Proline is the signature residue of this site on the esterase MT1895, recurring along an N-terminal loop that lies near a short helix and an exposed strand. The binder is a 76-residue miniprotein. Every structure and outcome described here is a model's prediction, not an experimental result.

Target sequence: MPEPPAPPANEISAFAGFLGLKILLLGPERVEAELPVRPELLNRNGVLHGGAIMALADVLGGAGTFASLAPGQGTTTVESKTNFFRPLPPDEPARAVSVPLHKGRRTMVWQTSVLRADGKLAAMITQTQMILDPAAPG

Starting binder sequence: MKFLGVEKYKSKKTGEEYEISVWQDDDDPNYIYVYVNIKGFPRIRYMVIYRSPKDSKESLEEKVEKAVELAKEAID

This is the structural model for those sequences.
């Protein structure tokens, strides 16, 4: 019997799996995800750590970029800026939506909104990804 | 995840050829994941989830058909 194909390994990345990030929708024009706010992700004040929010957004911007690339292209993060507006408590998952603001030949910019369960904006990230072409064969 | 099948699909919008693979969640059988990649290129271009109602009478085949239709809508 033929072997089933491997599922897309690590869905997005091993780091996304480590965070417990659940991607709900992925495409070149939109990424949606939820992050359960586990005790390990809390800051000293008992709310979602700002670093976890930054990591969540990095995964989404990277994932959206990867979904947009031509075969053989890669990407790396050049810049990311986060504005924090409201805390995210542990009793509900954080929701995130990322959309492209710019898709050029050499760069893409994604904007990620991180939302509380009540729909209020907790953080907003803009992230610049460099598009890397494959090495020439020779 | 549990592999349920794969099919090829040519976009009506662009003519690009895709592979659509369908997977069932190990923990919740009502969650059907659909992955779309360009033919011959394993990186995912789209991922969508079909979630059947908790008390659905749909067969697994019917769930797969609906999940594939969601993927085709995302492509086109």
């Amino acid at each position: 019997m033929p072997e089933p194909p491997a599922p897309p390994a690590n869905e997005i990345s091993a780091f996304a799996g480590f965070l417990g990030l659940k991607i709900l929708l992925l495409g070149p024009e939109r990424v949606e995800a939820e992050l359960p706010v586990r005790p390990e992700l809390l800051n000293r004040n008992g709310v979602l750590h700002g670093g976890a929010i930054m990591a969540l957004a990095d995964v989404l911007g990277g994932a959206g970029t990867f979904a947009s690339l031509a075969p053989g292209q890669g990407t790396t993060t050049v810049e990311s800026k986060t504005n924090f507006f409201r805390p995210l408590p542990p009793d509900e998952p954080a929701r995130a939506v990322s959309v492209p603001l710019h898709k050029g030949r050499r760069t893409m910019v994604w904007q990620t909104s991180v939302l509380r369960a009540d729909g209020k904006l907790a953080a907003m990230i803009t992230q610049t990804q460099m598009i890397l072409d494959p090495a020439a064969p020779g | 995840m549990k592999f349920l099948g794969v099919e090829k699909y040519k976009s009506k919008k662009t003519g690009e050829e895709y592979e659509i693979s369908v997977w069932q969640d190990d923990d919740d059988p009502n969650y059907i994941y659909v992955y779309v990649n360009i033919k011959g290129f394993p990186r995912i271009r789209y991922m969508v989830i079909y979630r059947s109602p908790k008390d659905s009478k749909e067969s697994l085949e019917e769930k797969v058909e609906k999940a594939v239709e969601l993927a085709k809508e995302a492509i086109d």

All mutations are in the binder. Each trial is compared with the baseline, the best design up to that point.

The first trial changes arginine 45 to lysine. Arg45, on the binder's fourth strand, rests against the target's Pro28 and Ala67 and hydrogen-bonds to the backbone of Ala67 and Leu69. Relative to the baseline, the mutation weakens the predicted association. No reliable pose emerges. Lysine keeps the charge but has fewer hydrogen-bond donors, which may matter in this starting arrangement.

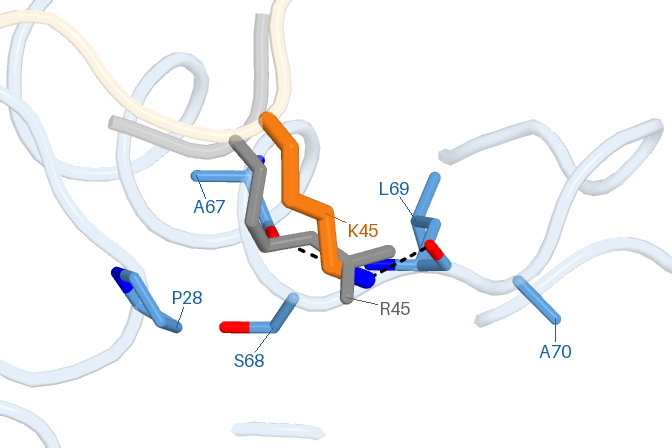
Arginine 45 to lysine near the target's Pro28, Ala67 and Leu69, with the old side chain gray, the new one orange and target residues blue. The close-ups each come from a single predicted structure, whose polar contacts are dashed; some don't hold up in repeat predictions, and the text doesn't count them.

Trial 2 changes tyrosine 31 to tryptophan, isoleucine 32 to valine and tyrosine 35 to phenylalanine, all on the third strand. Tyr31 grazes the target's Lys22, Ile32 makes no lasting contact, and Tyr35 lies on the target's Pro8. The variant seems, by prediction, to bind about as strongly as the baseline, and is not kept. Trp31 covers the target's Lys22 and Leu24 and Phe35 retains Pro8, but Arg45 stops packing on the target's Ala67. Gains and losses may cancel.

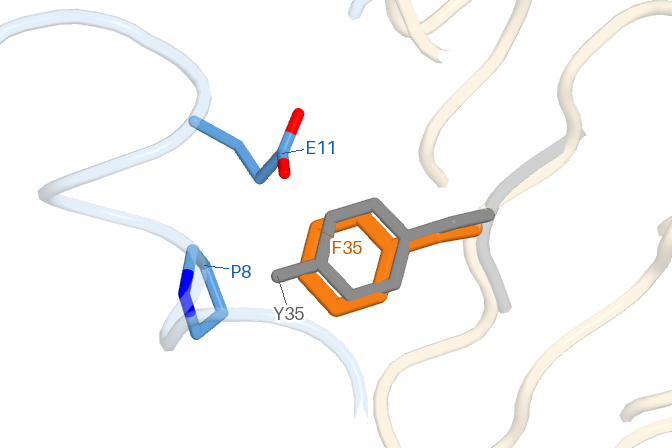
Tyrosine 35 to phenylalanine beside the target's Pro8 and Glu11.

Trial 3 changes methionine 1 to serine, at a terminus with no persistent target contact. The computed result is a probable loss in affinity. The variant finds no dependable pose, which the contacts do not explain.

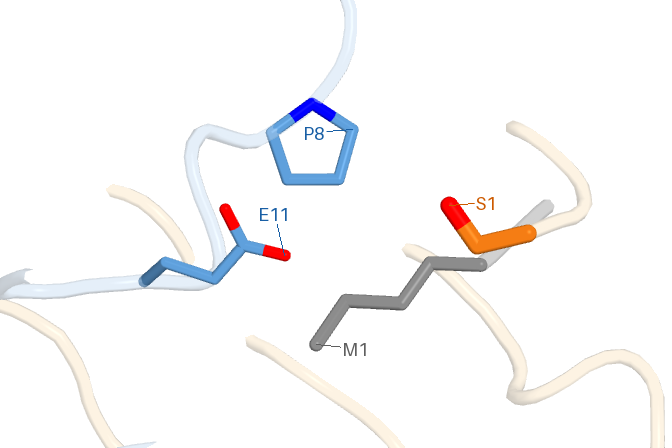
Methionine 1 to serine, with the target's Pro8 and Glu11.

Trial 4 combines arginine 43 to threonine, arginine 45 to tryptophan and isoleucine 49 to leucine. Besides Arg45's contacts, this involves Arg43, a loop residue touching the target's Phe66 and bonding to its Gln73 backbone, and Ile49, which meets the target's Leu24. Predicted binding trails the baseline by far. The pose is uncertain. Losing both arginines' hydrogen bonds is a plausible cause, though no mutation is isolated.

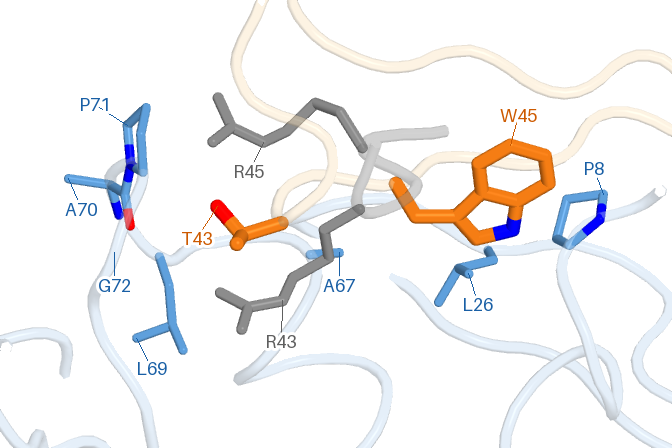
Arginine 45 to tryptophan and arginine 43 to threonine, laid onto the earlier pose near the target's Leu26, Ala67 and Pro71.

Trial 5 changes arginine 45 to alanine, at the position that reaches the target's Pro28, Ala67 and Leu69. With this mutation, modelled binding drops sharply. Again no pose is convincing, probably because a methyl group can neither span the gap nor donate a hydrogen bond.

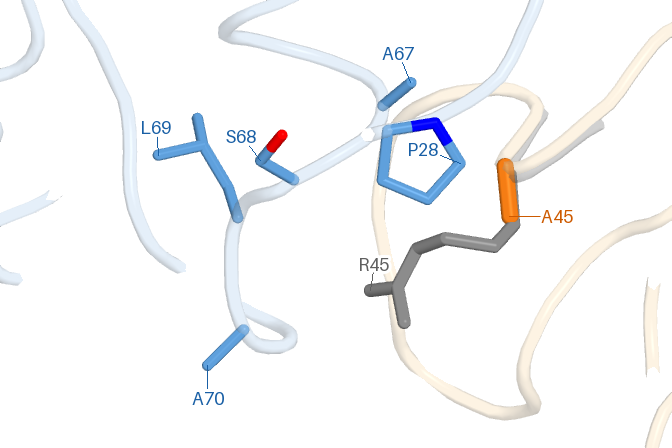
Arginine 45 to alanine, laid onto the earlier pose near the target's Pro28, Ala67 and Leu69.

Trial 6 changes isoleucine 44 to proline, in the loop before the fourth strand. Ile44 touches the target's Pro8 and Leu26. The mutation greatly strengthens the predicted association, and the variant becomes the baseline. The pose shifts: Pro44 meets the target's Glu11, while the binder's Met1 and Tyr33 reach the target's Pro5 and Pro8, respectively. Arg43 gives up its hydrogen bond. Proline restricts the backbone and may hold the loop in a shape that seats the sheet better.

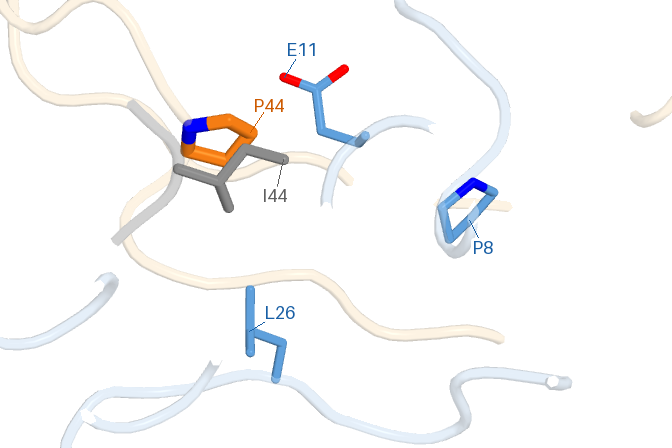
Isoleucine 44 to proline among the target's Pro8, Glu11 and Leu26.

Trial 7 changes tyrosine 35 to phenylalanine alone. In the shifted pose, Tyr35 lies against the target's Pro5 and Pro8 and hydrogen-bonds to its Ala6 backbone. The variant is predicted to bind far less strongly than the baseline. Phe35 keeps only Pro8. The hydroxyl probably anchors the target's loop, a bond absent from the starting pose, which could explain why trial 2 tolerates its removal.

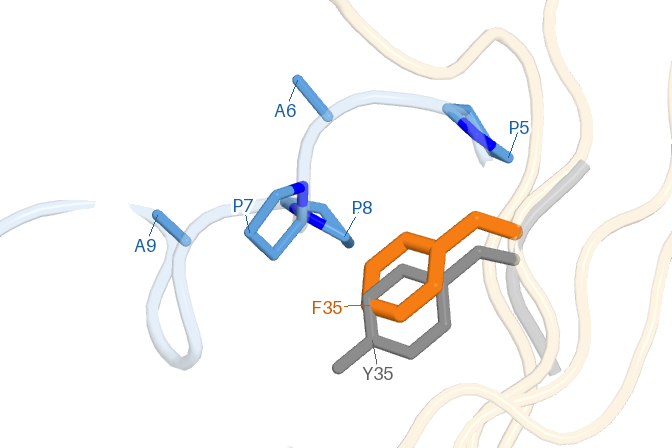
Tyrosine 35 to phenylalanine beside the target's Pro5, Ala6 and Pro8.

Trial 8 changes methionine 47 to phenylalanine. Met47, on the fourth strand, nestles among the target's Pro8, Glu11, Ile12 and Leu26, and pairs backbone to backbone with Leu26. The prediction points to a large loss in affinity. Phe47 preserves the pairing but misses Ile12. Arg43 trades the target's Phe66 for a salt bridge with Glu11, and the binder's Arg51 nears the like-charged target Arg95. A rigid ring likely fits this hollow less well than a flexible chain.

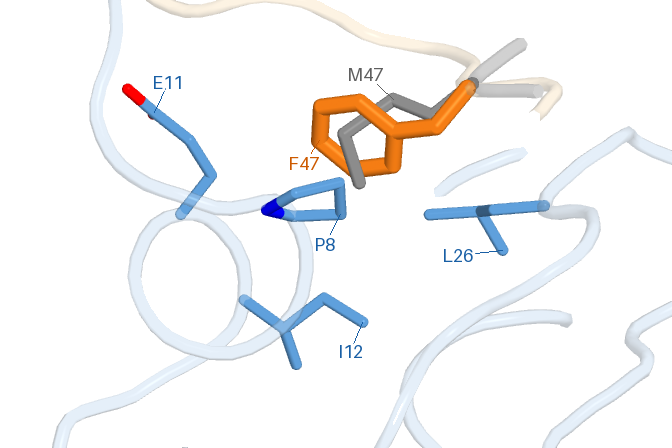
Methionine 47 to phenylalanine among the target's Pro8, Glu11, Ile12 and Leu26.

Trial 9 changes phenylalanine 3 to leucine, arginine 45 to tyrosine and tyrosine 46 to phenylalanine. Phe3, on the first strand, touches the target's Met1 and Pro2; Tyr46 covers its Gly27 and Pro28; Arg45 still bonds to its backbone. Computed binding falls far short of the baseline. No pose can be trusted. Losing Arg45's hydrogen bonds may contribute, but the three effects cannot be separated.

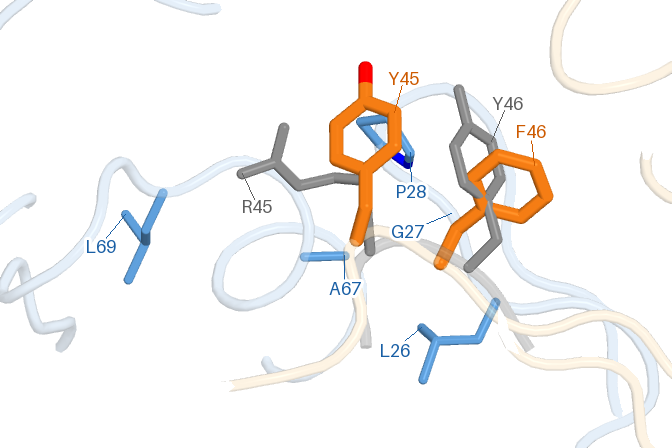
Arginine 45 to tyrosine and tyrosine 46 to phenylalanine near the target's Gly27, Pro28 and Ala67.

Trial 10 changes isoleucine 49 to alanine. Ile49 meets the target's Leu24 through both side-chain packing and a backbone hydrogen bond. Predicted binding goes up, and this variant is the new baseline. Ala49 keeps only the backbone bond. A smaller side chain may let the strands settle together, although the contacts show no clear gain.

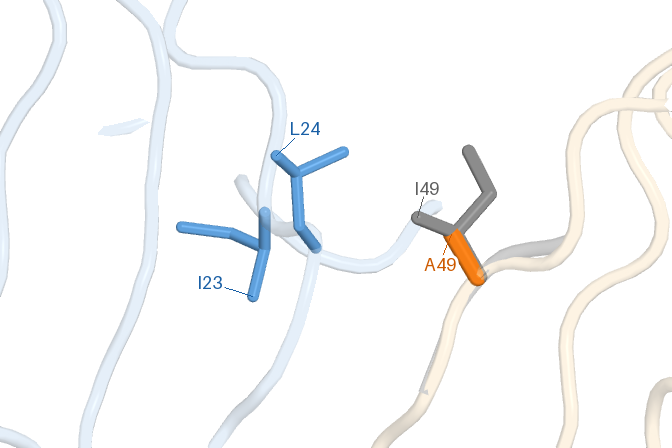
Isoleucine 49 to alanine beside the target's Ile23 and Leu24.

Trial 11 changes tyrosine 33 to phenylalanine, tyrosine 35 to histidine and methionine 47 to leucine. All three original residues touch the target's Pro8, with Tyr35 also bonding to Ala6 and Met47 reaching Ile12. Together the mutations greatly weaken the modelled association. Phe33 loses steady contact, His35 keeps only Pro8, and Leu47 packs on the target's Ile23 instead, though still paired with Leu26. The cluster around Pro8 appears to come apart, with no single mutation identifiable as the cause.

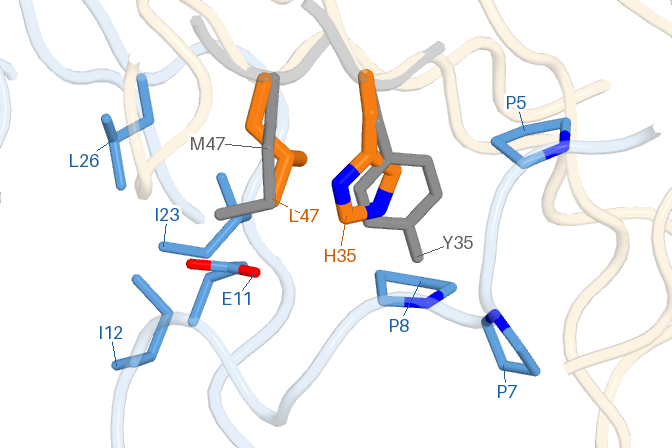
Methionine 47 to leucine and tyrosine 35 to histidine near the target's Pro5, Pro8, Ile12 and Ile23.

Trial 12 changes tyrosine 33 to leucine, at a third-strand position facing the target's Pro8. The variant is expected to bind much less strongly than the baseline. Leu33 only brushes the target's Ile23, and the pose moves, with the binder's Phe3 and Trp23 leaving the target's Pro2. Leucine probably lacks the reach and flat face that suit tyrosine to a proline ring.

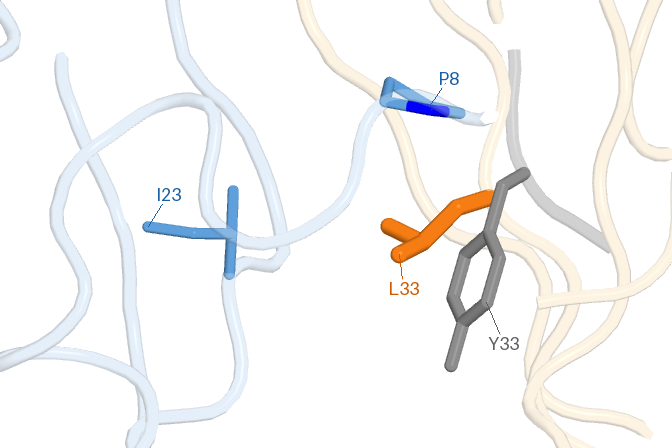
Tyrosine 33 to leucine near the target's Pro8 and Ile23.

Trial 13 changes phenylalanine 41 to valine, proline 44 to glutamate and arginine 45 to methionine. The original residues touch the target's Pro71, Glu11 and Pro28, respectively, and Arg45 bonds to its Ala67 backbone. The model indicates a large loss in affinity. The pose shifts, Val41 and Glu44 make no stable contact, and Met45 merely skims the target's Leu26. Lost packing, a looser loop and repulsion from Glu11 could each contribute.

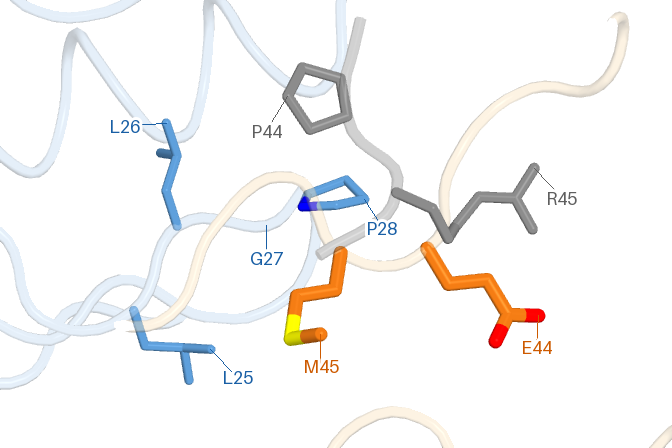
Arginine 45 to methionine and proline 44 to glutamate near the target's Leu26 and Pro28, with the old binder laid onto the new pose.

Trial 14 changes tyrosine 33 to isoleucine, again opposite the target's Pro8. Predicted binding trails the baseline. Like leucine, Ile33 only grazes the target's Ile23, and contacts slide along the target's proline-rich loop. Isoleucine's preference for strands may soften the loss, but it too seems unable to reach Pro8.

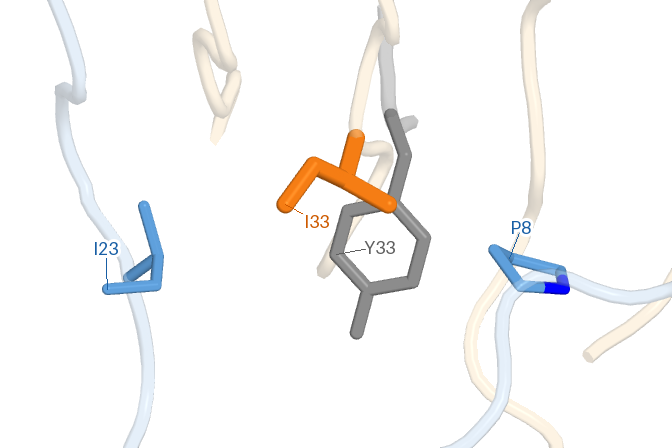
Tyrosine 33 to isoleucine near the target's Pro8 and Ile23.

Trial 15 changes arginine 45 to lysine in the current baseline, where Arg45 touches the target's Pro28 and bonds to Ala67 but no longer Leu69. Modelled binding stays about the same, and arginine is retained. Lys45 leaves Pro28 but preserves the Ala67 bond. One donor group apparently suffices here, unlike in the starting pose.

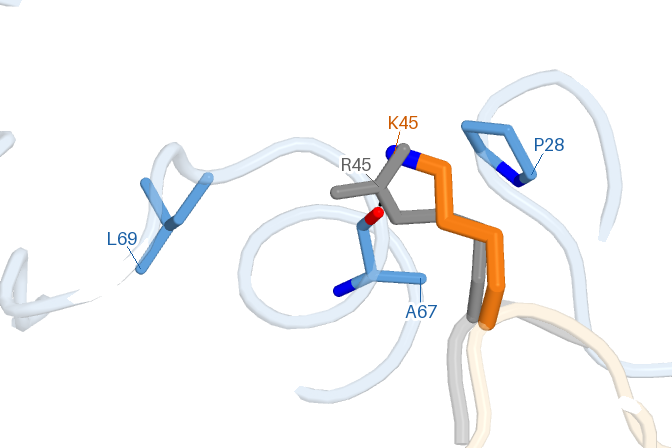
Arginine 45 to lysine near the target's Pro28, Ala67 and Leu69.

Trial 16 changes aspartate 27 to asparagine in a loop, tyrosine 31 to tryptophan on the third strand and glutamate 61 to aspartate in the helix. None of the original residues touches the target consistently. Relative to the baseline, the mutations strengthen the predicted association, and all are kept. Trp31 lies across the target's Lys22 and Leu24, while the other two remain out of contact. The larger ring is a plausible contributor, but it is never tested alone.

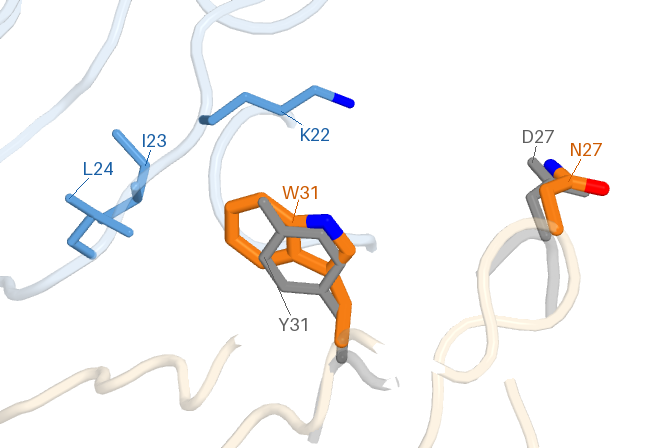
Tyrosine 31 to tryptophan and aspartate 27 to asparagine, with the target's Lys22, Ile23 and Leu24.

This variant is the best overall, carrying Asn27, Trp31, Pro44, Ala49 and Asp61. It has a confidently modelled interface and is predicted to bind far better than the starting design.

Final binder sequence: MKFLGVEKYKSKKTGEEYEISVWQDDNDPNWIYVYVNIKGFPRPRYMVAYRSPKDSKESLDEKVEKAVELAKEAID

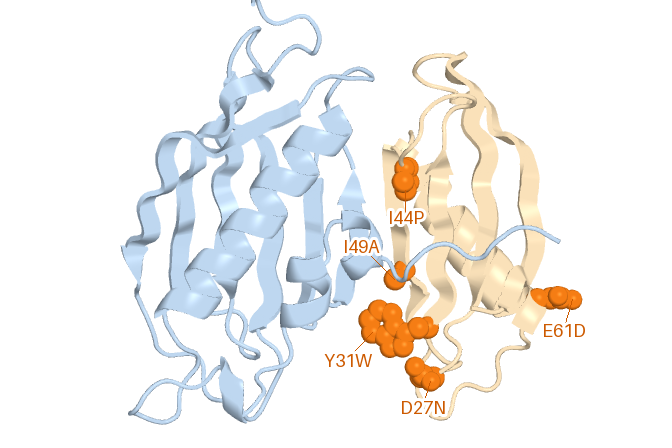
The final complex, with the target pale blue, the binder pale orange and side chains that differ from the start as orange spheres.

Against this target, the predictions favor aromatic side chains along the proline-rich loop: the binder's Phe3 and Trp23 near its beginning, Tyr33 on the target's Pro8, and Tyr35 with its hydroxyl available to the Ala6 backbone. They favor a binder strand paired with the target's Leu24 and Leu26, preceded by proline at 44 and bearing flexible methionine at 47 and small alanine at 49. Binder position 45 calls for a long, positive hydrogen-bond donor directed at the target's Ala67, with arginine more dependable than lysine. Tryptophan at 31 may add useful packing. The substitutions to avoid, by these predictions, are branched aliphatic residues at 33, loss of the hydroxyl at 35, a short or uncharged side chain at 45, and phenylalanine at 47.